# Mutating a minibinder against a calcineurin-like phosphoesterase domain

The target is a calcineurin-like phosphoesterase domain-containing protein from Micrococcales.

Target sequence: MSLVLIADTHLPKRAKQLPEPLWRAVDAADVVIHAGDWVDEATLDALEARSRRLIGVYGNNDGAGLRARLPEVARAEIAGIRIAA

Starting binder sequence: PPLEVNIGALQIRLTDDGWITIREVRDPNARPIFYDPNKGILPGPDGRSALVVEIPDTPEDLFRRFEEIARALNQ

Predicted complex (target, then binder):
């Protein structure tokens, strides 16, 4: 079972497409976790469309649209392991 | 006591009661990285970090895999 963790280390001014090597990892992953700083809803839309299971939480710099769609904290059990974001 | 590693903007902890916790920690000096178990550590594209791991049987083993990634980043 494959897990991908994503976070941004710099805030771009505009959302960028995820690069192709990262999309290949997402396509192969059983679970994708995005720990916040999505930039905008387009990234959330893209990951929702392509991930088998997406666990996303908003971060400090995420705006109202993302906060309305994502929890601050998410808890899950993945392959018998308890994970919280 | 909880164990903790930081990998780029990700803080990963193993709690005393067996939870893996994952939080974003903003660090403007963190180097973006893309980790893949088959290719190792690569530059993170466009300021994004991503870690690819295979989930093992226990939270202790999962945390150990994150420790190995963090150690590799430092040397």
């Amino acid at each position: 079972m494959s897990l991908v963790l994503i976070a941004d280390t710099h805030l771009p001014k505009r959302a960028k497409q995820l690069p192709e090597p990262l999309w290949r990892a997402v396509d192969a992953a059983d679970v994708v976790i995005h720990a916040g700083d999505w930039v905008d809803e387009a990234t959330l839309d893209a990951l929702e469309a392509r991930s088998r299971r997406l666990i996303g939480v908003y971060g400090n710099n995420d705006g109202a649209g993302l906060r309305a769609r994502l929890p601050e904290v998410a808890r899950a059990e993945i392959a018998g392991i308890r994970i919280a974001a | 006591p909880p164990l903790e590693v930081n990998i780029g903007a990700l803080q990963i902890r193993l709690t005393d009661d067996g939870w893996i916790t994952i939080r974003e920690v903003r660090d403007p000096n963190a180097r973006p990285i893309f980790y893949d178990p088959n290719k190792g550590i690569l530059p993170g594209p466009d300021g994004r970090s991503a870690l690819v791991v295979e989930i093992p049987d226990t939270p202790e083993d999962l945390f150990r895999r994150f420790e190995e990634i963090a150690r590799a980043l430092n040397q």

Every structure and outcome here comes from computed predictions, not from measurement.

1. The first mutant combines Arg26Gln, Pro32Phe and Leu62Arg. In the starting binder, loop residues Arg26 and Pro32 graze target Asn61 and Thr9 respectively, and helical Leu62 rests on target Ile81. Is this a neutral change for predicted binding? No, it is highly detrimental, and the starting design remains the incumbent. Gln26 hydrogen-bonds to target Asn60 and Phe32 covers target Asp8, Thr9 and Leu11, but binder Phe34, Gly47 and Val53 lose contacts. Arg62 puts a charge against hydrophobic target Ile81, which may add to the cost.

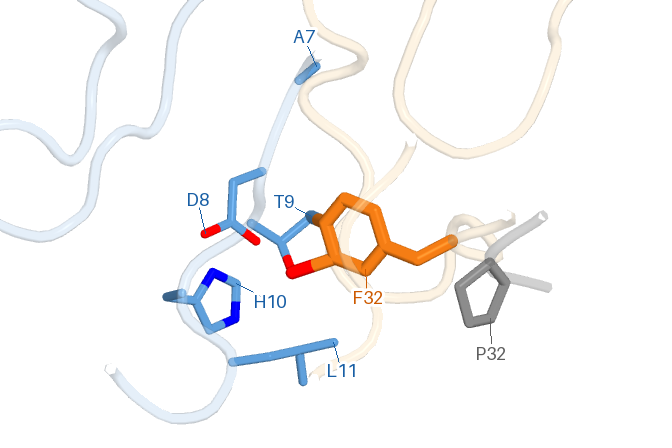
Pro32Phe, with the old side chain gray, the new one orange, and target residues Ala7 to Leu11 blue. Only one of the repeated predictions is pictured each time, with dashes for its possible hydrogen bonds; the text counts only contacts that most of the models share.

2. Binder Asp27 has no lasting contact, while Ile55, also in a loop, bonds to the backbone of target Met1 and nestles against Met1, Leu3 and Ile78. Which direction does predicted affinity move with Asp27Tyr and Ile55Tyr? Downward. Tyr27 stays free, and Tyr55 additionally reaches target Ala79, Ile81 and Ile83, yet binder Val53 and Glu54 lose their packing. The larger ring may gain its contacts by displacing the adjoining strand.

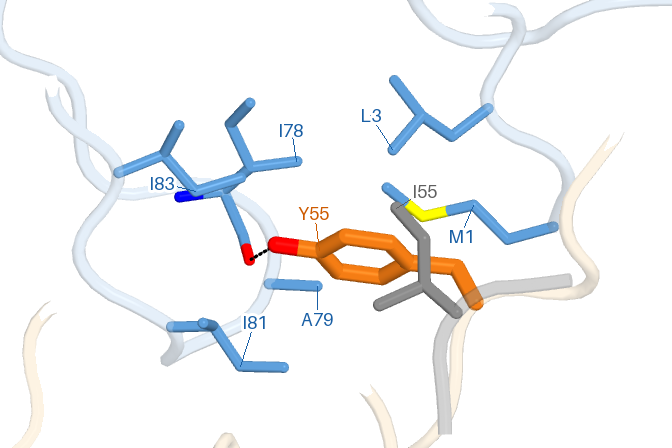
Ile55Tyr among target Met1, Leu3, Ile78, Ala79, Ile81 and Ile83.

3. Binder strand residues Val53 and Glu54 lie along target Met1 to Leu3, and helical Phe66 leans on target Leu5. How would you characterise the impact of Val53Ile, Glu54Tyr and Phe66Tyr on the modelled bound state? It is greatly destabilised. Ile53 keeps its backbone bond to target Leu3 but stops packing there, Tyr54 loses the hydrogen bond to target Met1, and Tyr66 still meets Leu5. A looser hold on the target's N-terminus is a plausible cause.

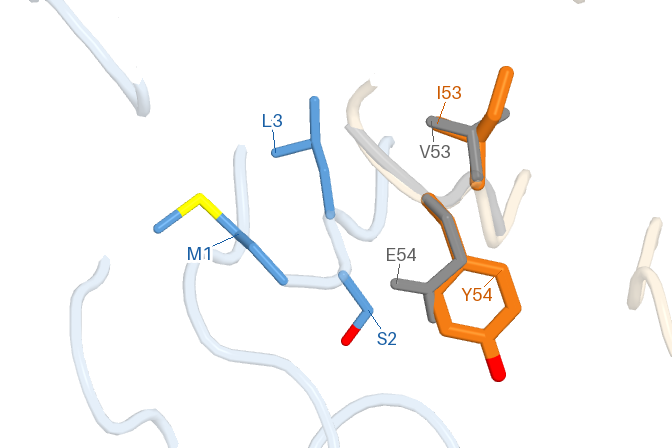
Val53Ile and Glu54Tyr beside target Met1, Ser2 and Leu3.

4. Binder Ile20 pairs its backbone with target Arg82 and Ala84, Arg26 skims target Asn61, and loop residue Gly47 hydrogen-bonds to target Thr9. Could you tell me whether Ile20Trp, Arg26Ala and Gly47Asn improve affinity? No, predicted affinity drops. Trp20 keeps the pairing and presses on target Ile81 and Ile83, but Ala26 is out of contact and Asn47 loses the Thr9 bonds. Binder Ile55 and Pro59 also leave target Ile78 and Ile81, perhaps crowded out by the indole.

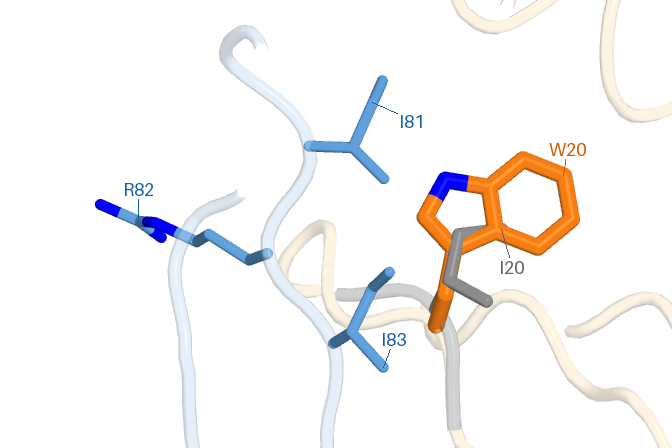
Ile20Trp with target Ile81, Arg82 and Ile83.

5. Binder Trp19 spreads from its strand over target Arg75, Arg82, Ile83 and Ala84, Arg26 lies near target Asn61, and Val53 sits on target Leu3. After Trp19Asn, Arg26His and Val53Tyr, does the binder attach better? No, it is predicted to attach far less well. Asn19 contacts only Arg82, and Tyr53 retains only its backbone bond. New hydrogen bonds from Asn19 to Arg82 and His26 to Asn61 apparently cannot replace the lost packing.

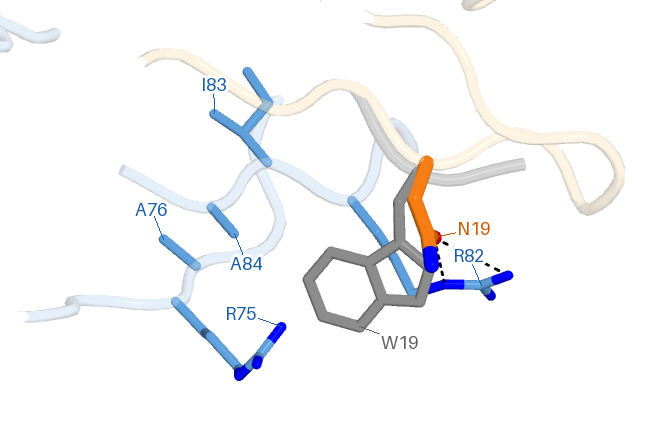
Trp19Asn facing target Arg75, Ala76 and Arg82 to Ala84.

6. This mutant carries Glu24Lys, Phe34His and Leu51Glu, all on strands. Binder Glu24 is near the like charge of target Asp37, Phe34 covers target Pro21 and Ala25, and Leu51 pairs and packs with target Leu5. Is the change neutral for predicted binding? No, it is detrimental. Lys24 forms a salt bridge with Asp37, but His34 disengages, Glu51 loses the pairing, and the binder shifts on the target. Placing polar groups against hydrophobic surface probably outweighs the better charge match.

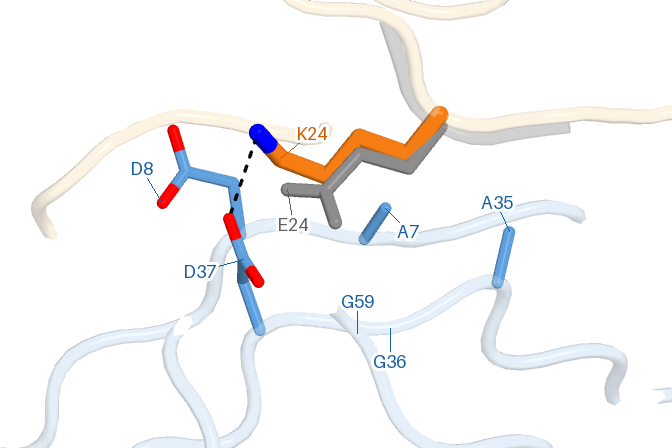
Glu24Lys near target Ala7, Asp8 and Ala35 to Asp37.

7. Binder strand residue Ile22 touches target Leu5 and pairs with target Ala84, while loop residue Asp57 only brushes target Ile81. Which way does predicted affinity move with Ile22Val and Asp57Lys? Upward, and this mutant becomes the incumbent. Both new residues keep the old contacts, while binder Ile20 gains target Ile83 and Phe34 loses target Ala25. The smaller valine might let the strand settle, but the contacts do not clearly explain the gain.

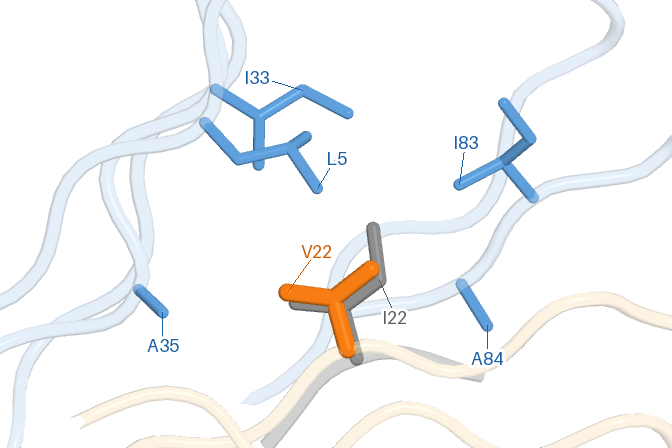
Ile22Val amid target Leu5, Ile33, Ala35, Ile83 and Ala84.

8. Binder loop residue Asp46 hardly reaches target Arg14 and Pro19, Glu54 holds target Met1 and Ser2, and Ile55 fits against target Met1, Leu3 and Ile78. What do Asp46Trp, Glu54Asp and Ile55Ala do to the modelled bound state? They destabilise it. Trp46 settles on Pro19, but Asp54 loses its hydrogen bond, Ala55 falls short of Ile78, and binder Gly47 loses its backbone pairing with target Thr9. Shortening two neighbouring side chains likely loosens this end of the interface.

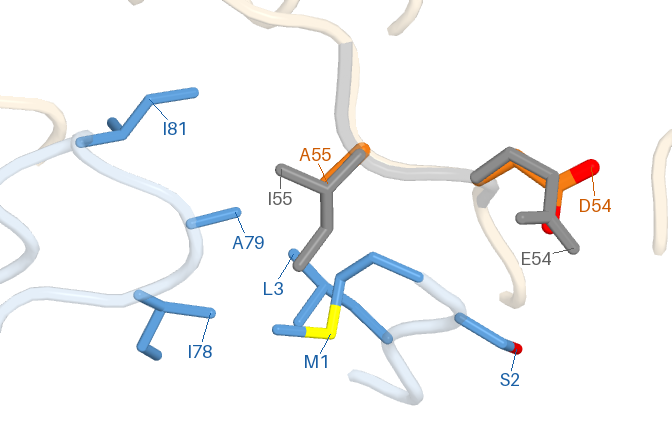
Ile55Ala and Glu54Asp with target Met1 to Leu3, Ile78, Ala79 and Ile81.

9. In the incumbent, Ala9 contacts target Ala7 and Thr9, Val22 meets target Leu5, and Pro32 lies on target Thr9 and Leu11. Do Ala9Leu, Val22Ala and Pro32Glu improve affinity? No, computed affinity falls. Leu9 keeps only Ala7, Ala22 leaves Leu5 while preserving its backbone bond, and Glu32 scarcely reaches Thr9. Thinner packing may be responsible, though no single mutation can be blamed.

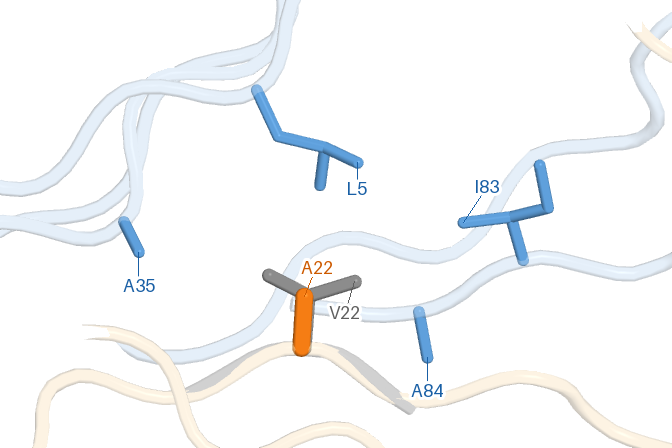
Val22Ala beside target Leu5, Ala35, Ile83 and Ala84.

10. Binder Glu24 hydrogen-bonds to target His10 but still sits by acidic target Asp37. Loop residue Arg48 forms a salt bridge with target Asp8, and Leu51 pairs with target Leu5. After Glu24Arg, Arg48Val and Leu51Ile, does the binder attach better? Yes, it is predicted to, and all three mutations enter the incumbent. Arg24 bridges both Asp8 and Asp37, Val48 rests on target Thr9, and Ile51 preserves the Leu5 contacts. Turning repulsion into attraction is the likeliest benefit, although it is not tested alone and binder Gly47 loses its bonds to Thr9.

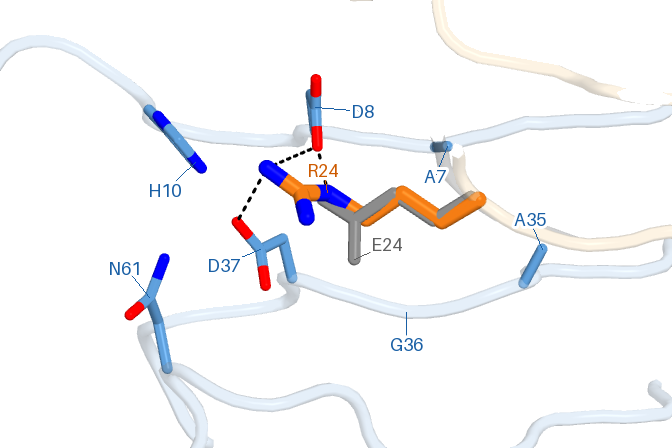
Glu24Arg with target Ala7, Asp8, His10, Asp37 and their neighbours.

11. Binder Ala9 now only skirts target Ala7 and Asp8, and strand residue Leu42 has no regular partner on the target. Are Ala9Lys and Leu42Glu neutral for predicted binding? Yes, roughly neutral, so the incumbent stays. Lys9 makes a salt bridge with Asp8, but binder Arg24 stops packing there, and Ile12 and Ile51 lose packing against target Leu5. The gains and losses may simply cancel.

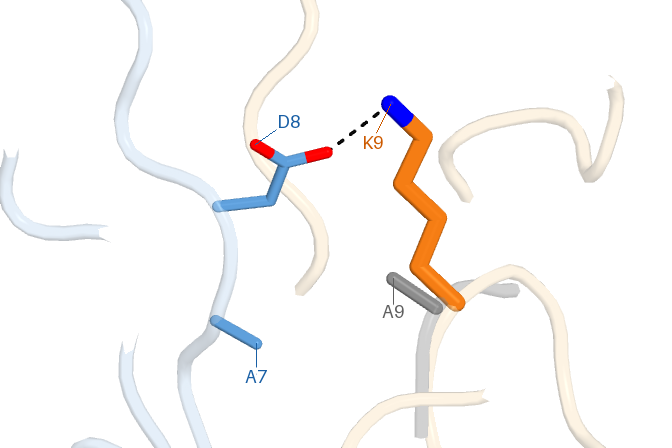
Ala9Lys next to target Ala7 and Asp8.

12. Binder Glu54 hydrogen-bonds to the backbone of target Met1 and touches Ser2, while Ile55 spans target Met1, Leu3 and Ile78. Where does predicted affinity go with Glu54Val and Ile55Val? Downward. Val54 all but loses contact, and Val55 trades Ile78 for target Ala79. Valine's side chain cannot hydrogen-bond and has less reach than isoleucine's, so either mutation could account for the decline.

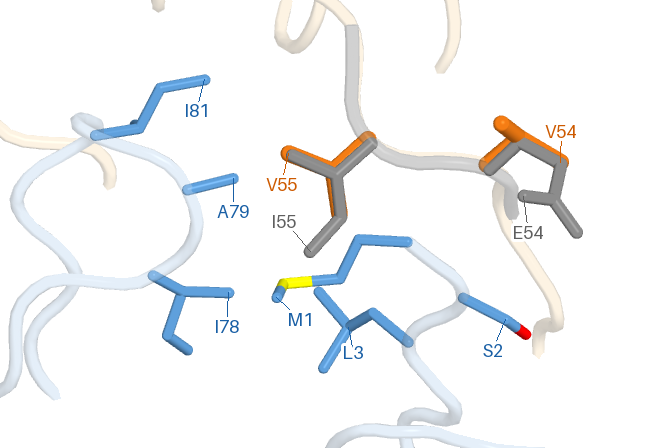
Ile55Val and Glu54Val against target Met1 to Leu3, Ile78, Ala79 and Ile81.

13. Binder Pro1, at the chain's tip, and Thr15, on a strand, make no persistent contact, and Ala9 lies at the fringe of target Ala7 and Asp8. How do Pro1Gly, Ala9Lys and Thr15Glu affect the modelled bound state? It is stabilised, and this mutant becomes the incumbent. Lys9 lies against Asp8 without a salt bridge, while Gly1 and Glu15 remain off the interface. The contacts leave the gain unexplained, and since Ala9Lys also appears in neutral mutant 11, it cannot simply take the credit.

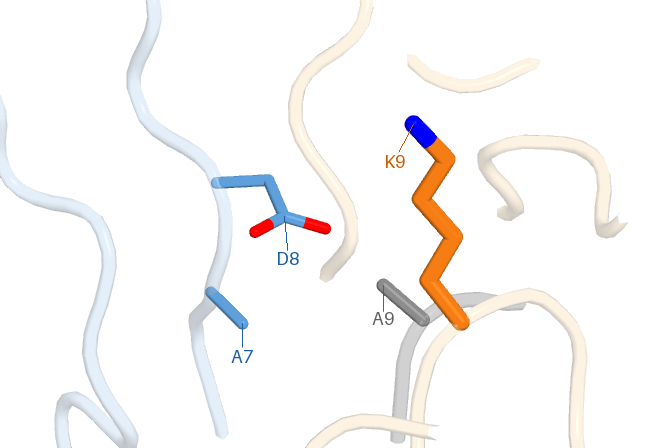
Ala9Lys alongside target Ala7 and Asp8.

14. Binder strand residue Leu10 covers target Leu5 and Ala7, Arg24 bridges to target Asp37, and helical Pro59 touches target Ile81. Would you say Leu10Arg, Arg24Leu and Pro59Asn improve affinity? No, predicted affinity drops sharply. Arg10 loses Ala7, Leu24 cannot form the salt bridge, and binder Glu54 lets go of target Met1 and Ser2. Binder Arg26 now bridges to Asp37 and Asn59 bonds to target Arg82, but these probably cannot offset the losses and a new charge beside hydrophobic Leu5.

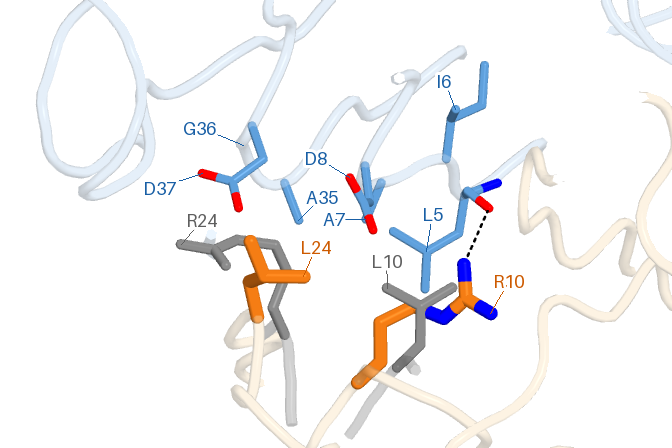
Arg24Leu and Leu10Arg near target Leu5 to Asp8 and Ala35 to Asp37.

15. Binder Glu54 grips target Met1 and Ser2, Ile55 extends to target Ile78, and Leu62 lies on target Ile81. After Glu54Gln, Ile55Leu and Leu62Arg, does the binder attach better than before? No, it is expected to attach less well. Gln54 loses the Met1 hydrogen bond and Leu55 misses Ile78, although Arg62 keeps Ile81 and bonds to the backbone of target Ala79. Exact side-chain shape may matter here, and arginine may suit this nonpolar patch poorly.

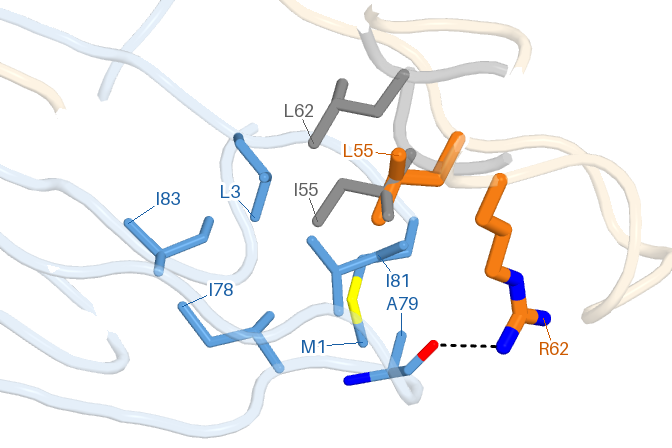
Ile55Leu and Leu62Arg among target Met1, Leu3, Ile78, Ala79, Ile81 and Ile83.

16. Binder Trp19 lies across target Arg75, Arg82, Ile83 and Ala84, and Lys57 just reaches target Ile81. Are Trp19Tyr and Lys57Pro neutral as far as predicted binding goes? Yes, about neutral, and neither is kept. Tyr19 covers the same residues and Pro57 stays peripheral, though binder Ile20 slips off Ile83. Set beside the asparagine of mutant 5, this suggests that a broad aromatic face is what position 19 needs.

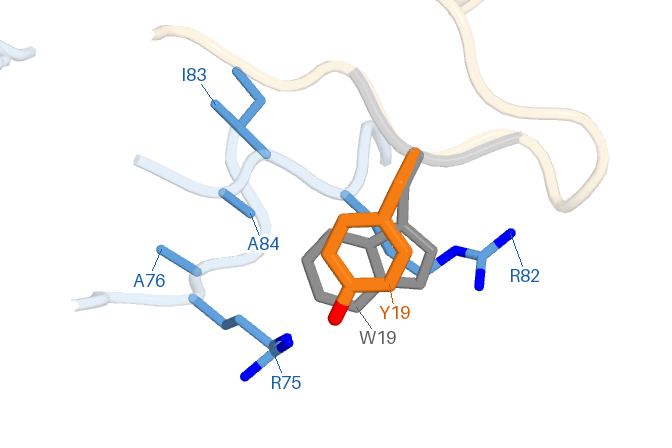
Trp19Tyr over target Arg75, Ala76 and Arg82 to Ala84.

17. Binder Val22, Val53 and Pro59 rest on target Leu5, Leu3 and Ile81 respectively. Which direction does predicted affinity move with Val22Ala, Val53Ile and Pro59Val? Essentially nowhere, and the incumbent stands. Each new residue keeps its predecessor's contacts, which probably explains the tolerance despite some losses elsewhere. Val22Ala and Val53Ile therefore need not be the culprits in mutants 9 and 3, though their surroundings differ there.

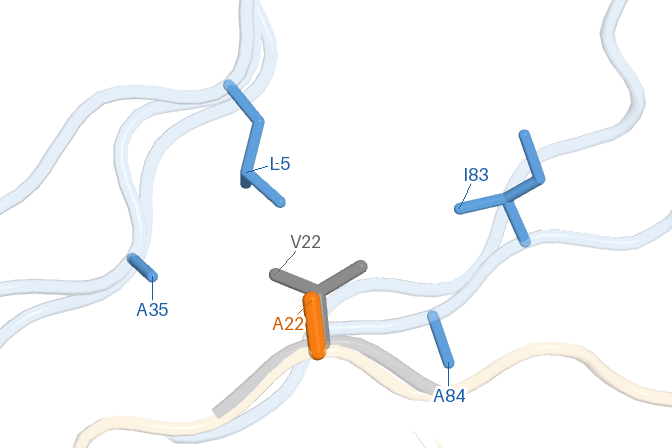
Val22Ala with target Leu5, Ala35, Ile83 and Ala84.

18. Along one binder strand, Ser49 and Ile51 pair their backbones with target Ala7 and Leu5, and Glu54 bonds to target Met1. How would you describe the impact of Ser49Gly, Ile51Lys and Glu54Asp on the modelled bound state? It is destabilised. Gly49 and Lys51 both lose their pairing, although Lys51 touches target Val4 and Asp54 makes a backbone bond to Met1. A flexible glycine and a charge at a hydrophobic position plausibly fray the strand.

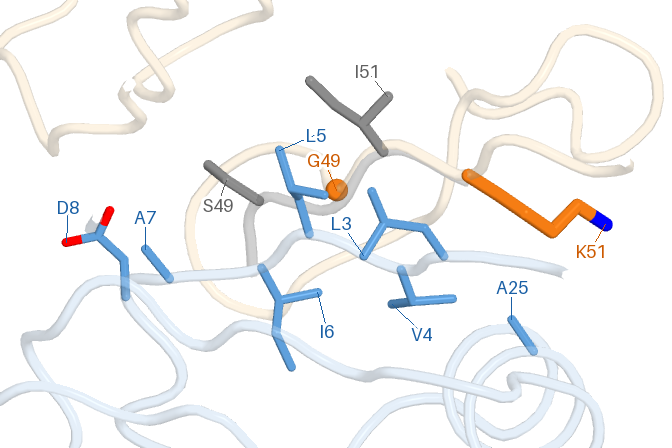
Ile51Lys and Ser49Gly along target Leu3 to Asp8, with target Ala25.

The best design overall is mutant 13, predicted to bind far better than the start and with a confidently modelled interface. It carries Pro1Gly, Ala9Lys, Thr15Glu, Ile22Val, Glu24Arg, Arg48Val, Leu51Ile and Asp57Lys.

Final binder sequence: GPLEVNIGKLQIRLEDDGWITVRRVRDPNARPIFYDPNKGILPGPDGVSAIVVEIPKTPEDLFRRFEEIARALNQ

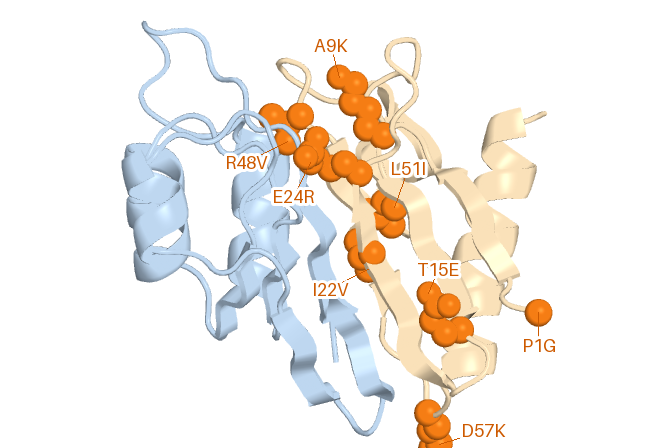
The final complex, with the target pale blue, the binder pale orange, and side chains that differ from the start as orange spheres.

The predictions favour a binder that pairs backbones with two target segments: binder residues 49, 51, 53 and 55 with target Ala7, Leu5, Leu3 and Met1, and binder residues 20 and 22 with target Arg82 and Ala84. Around these they favour hydrophobic side chains at binder positions 10, 22, 51 and 66 near target Leu5, at 53 on target Leu3, at 59 and 62 on target Ile81, and at 34 on the target's helix. They also prefer an aromatic ring at binder position 19, arginine at 24 facing target Asp37, and Glu54 with Ile55 at the target's N-terminus.

Because the mutations come in groups, each preference is an inference. Every mutant that alters binder position 54 or 55 is predicted to bind worse, as are those that put a charge at 10, 51 or 62. The predictions argue against those changes, and against adding bulky side chains whose new contacts come at the expense of the existing strand packing.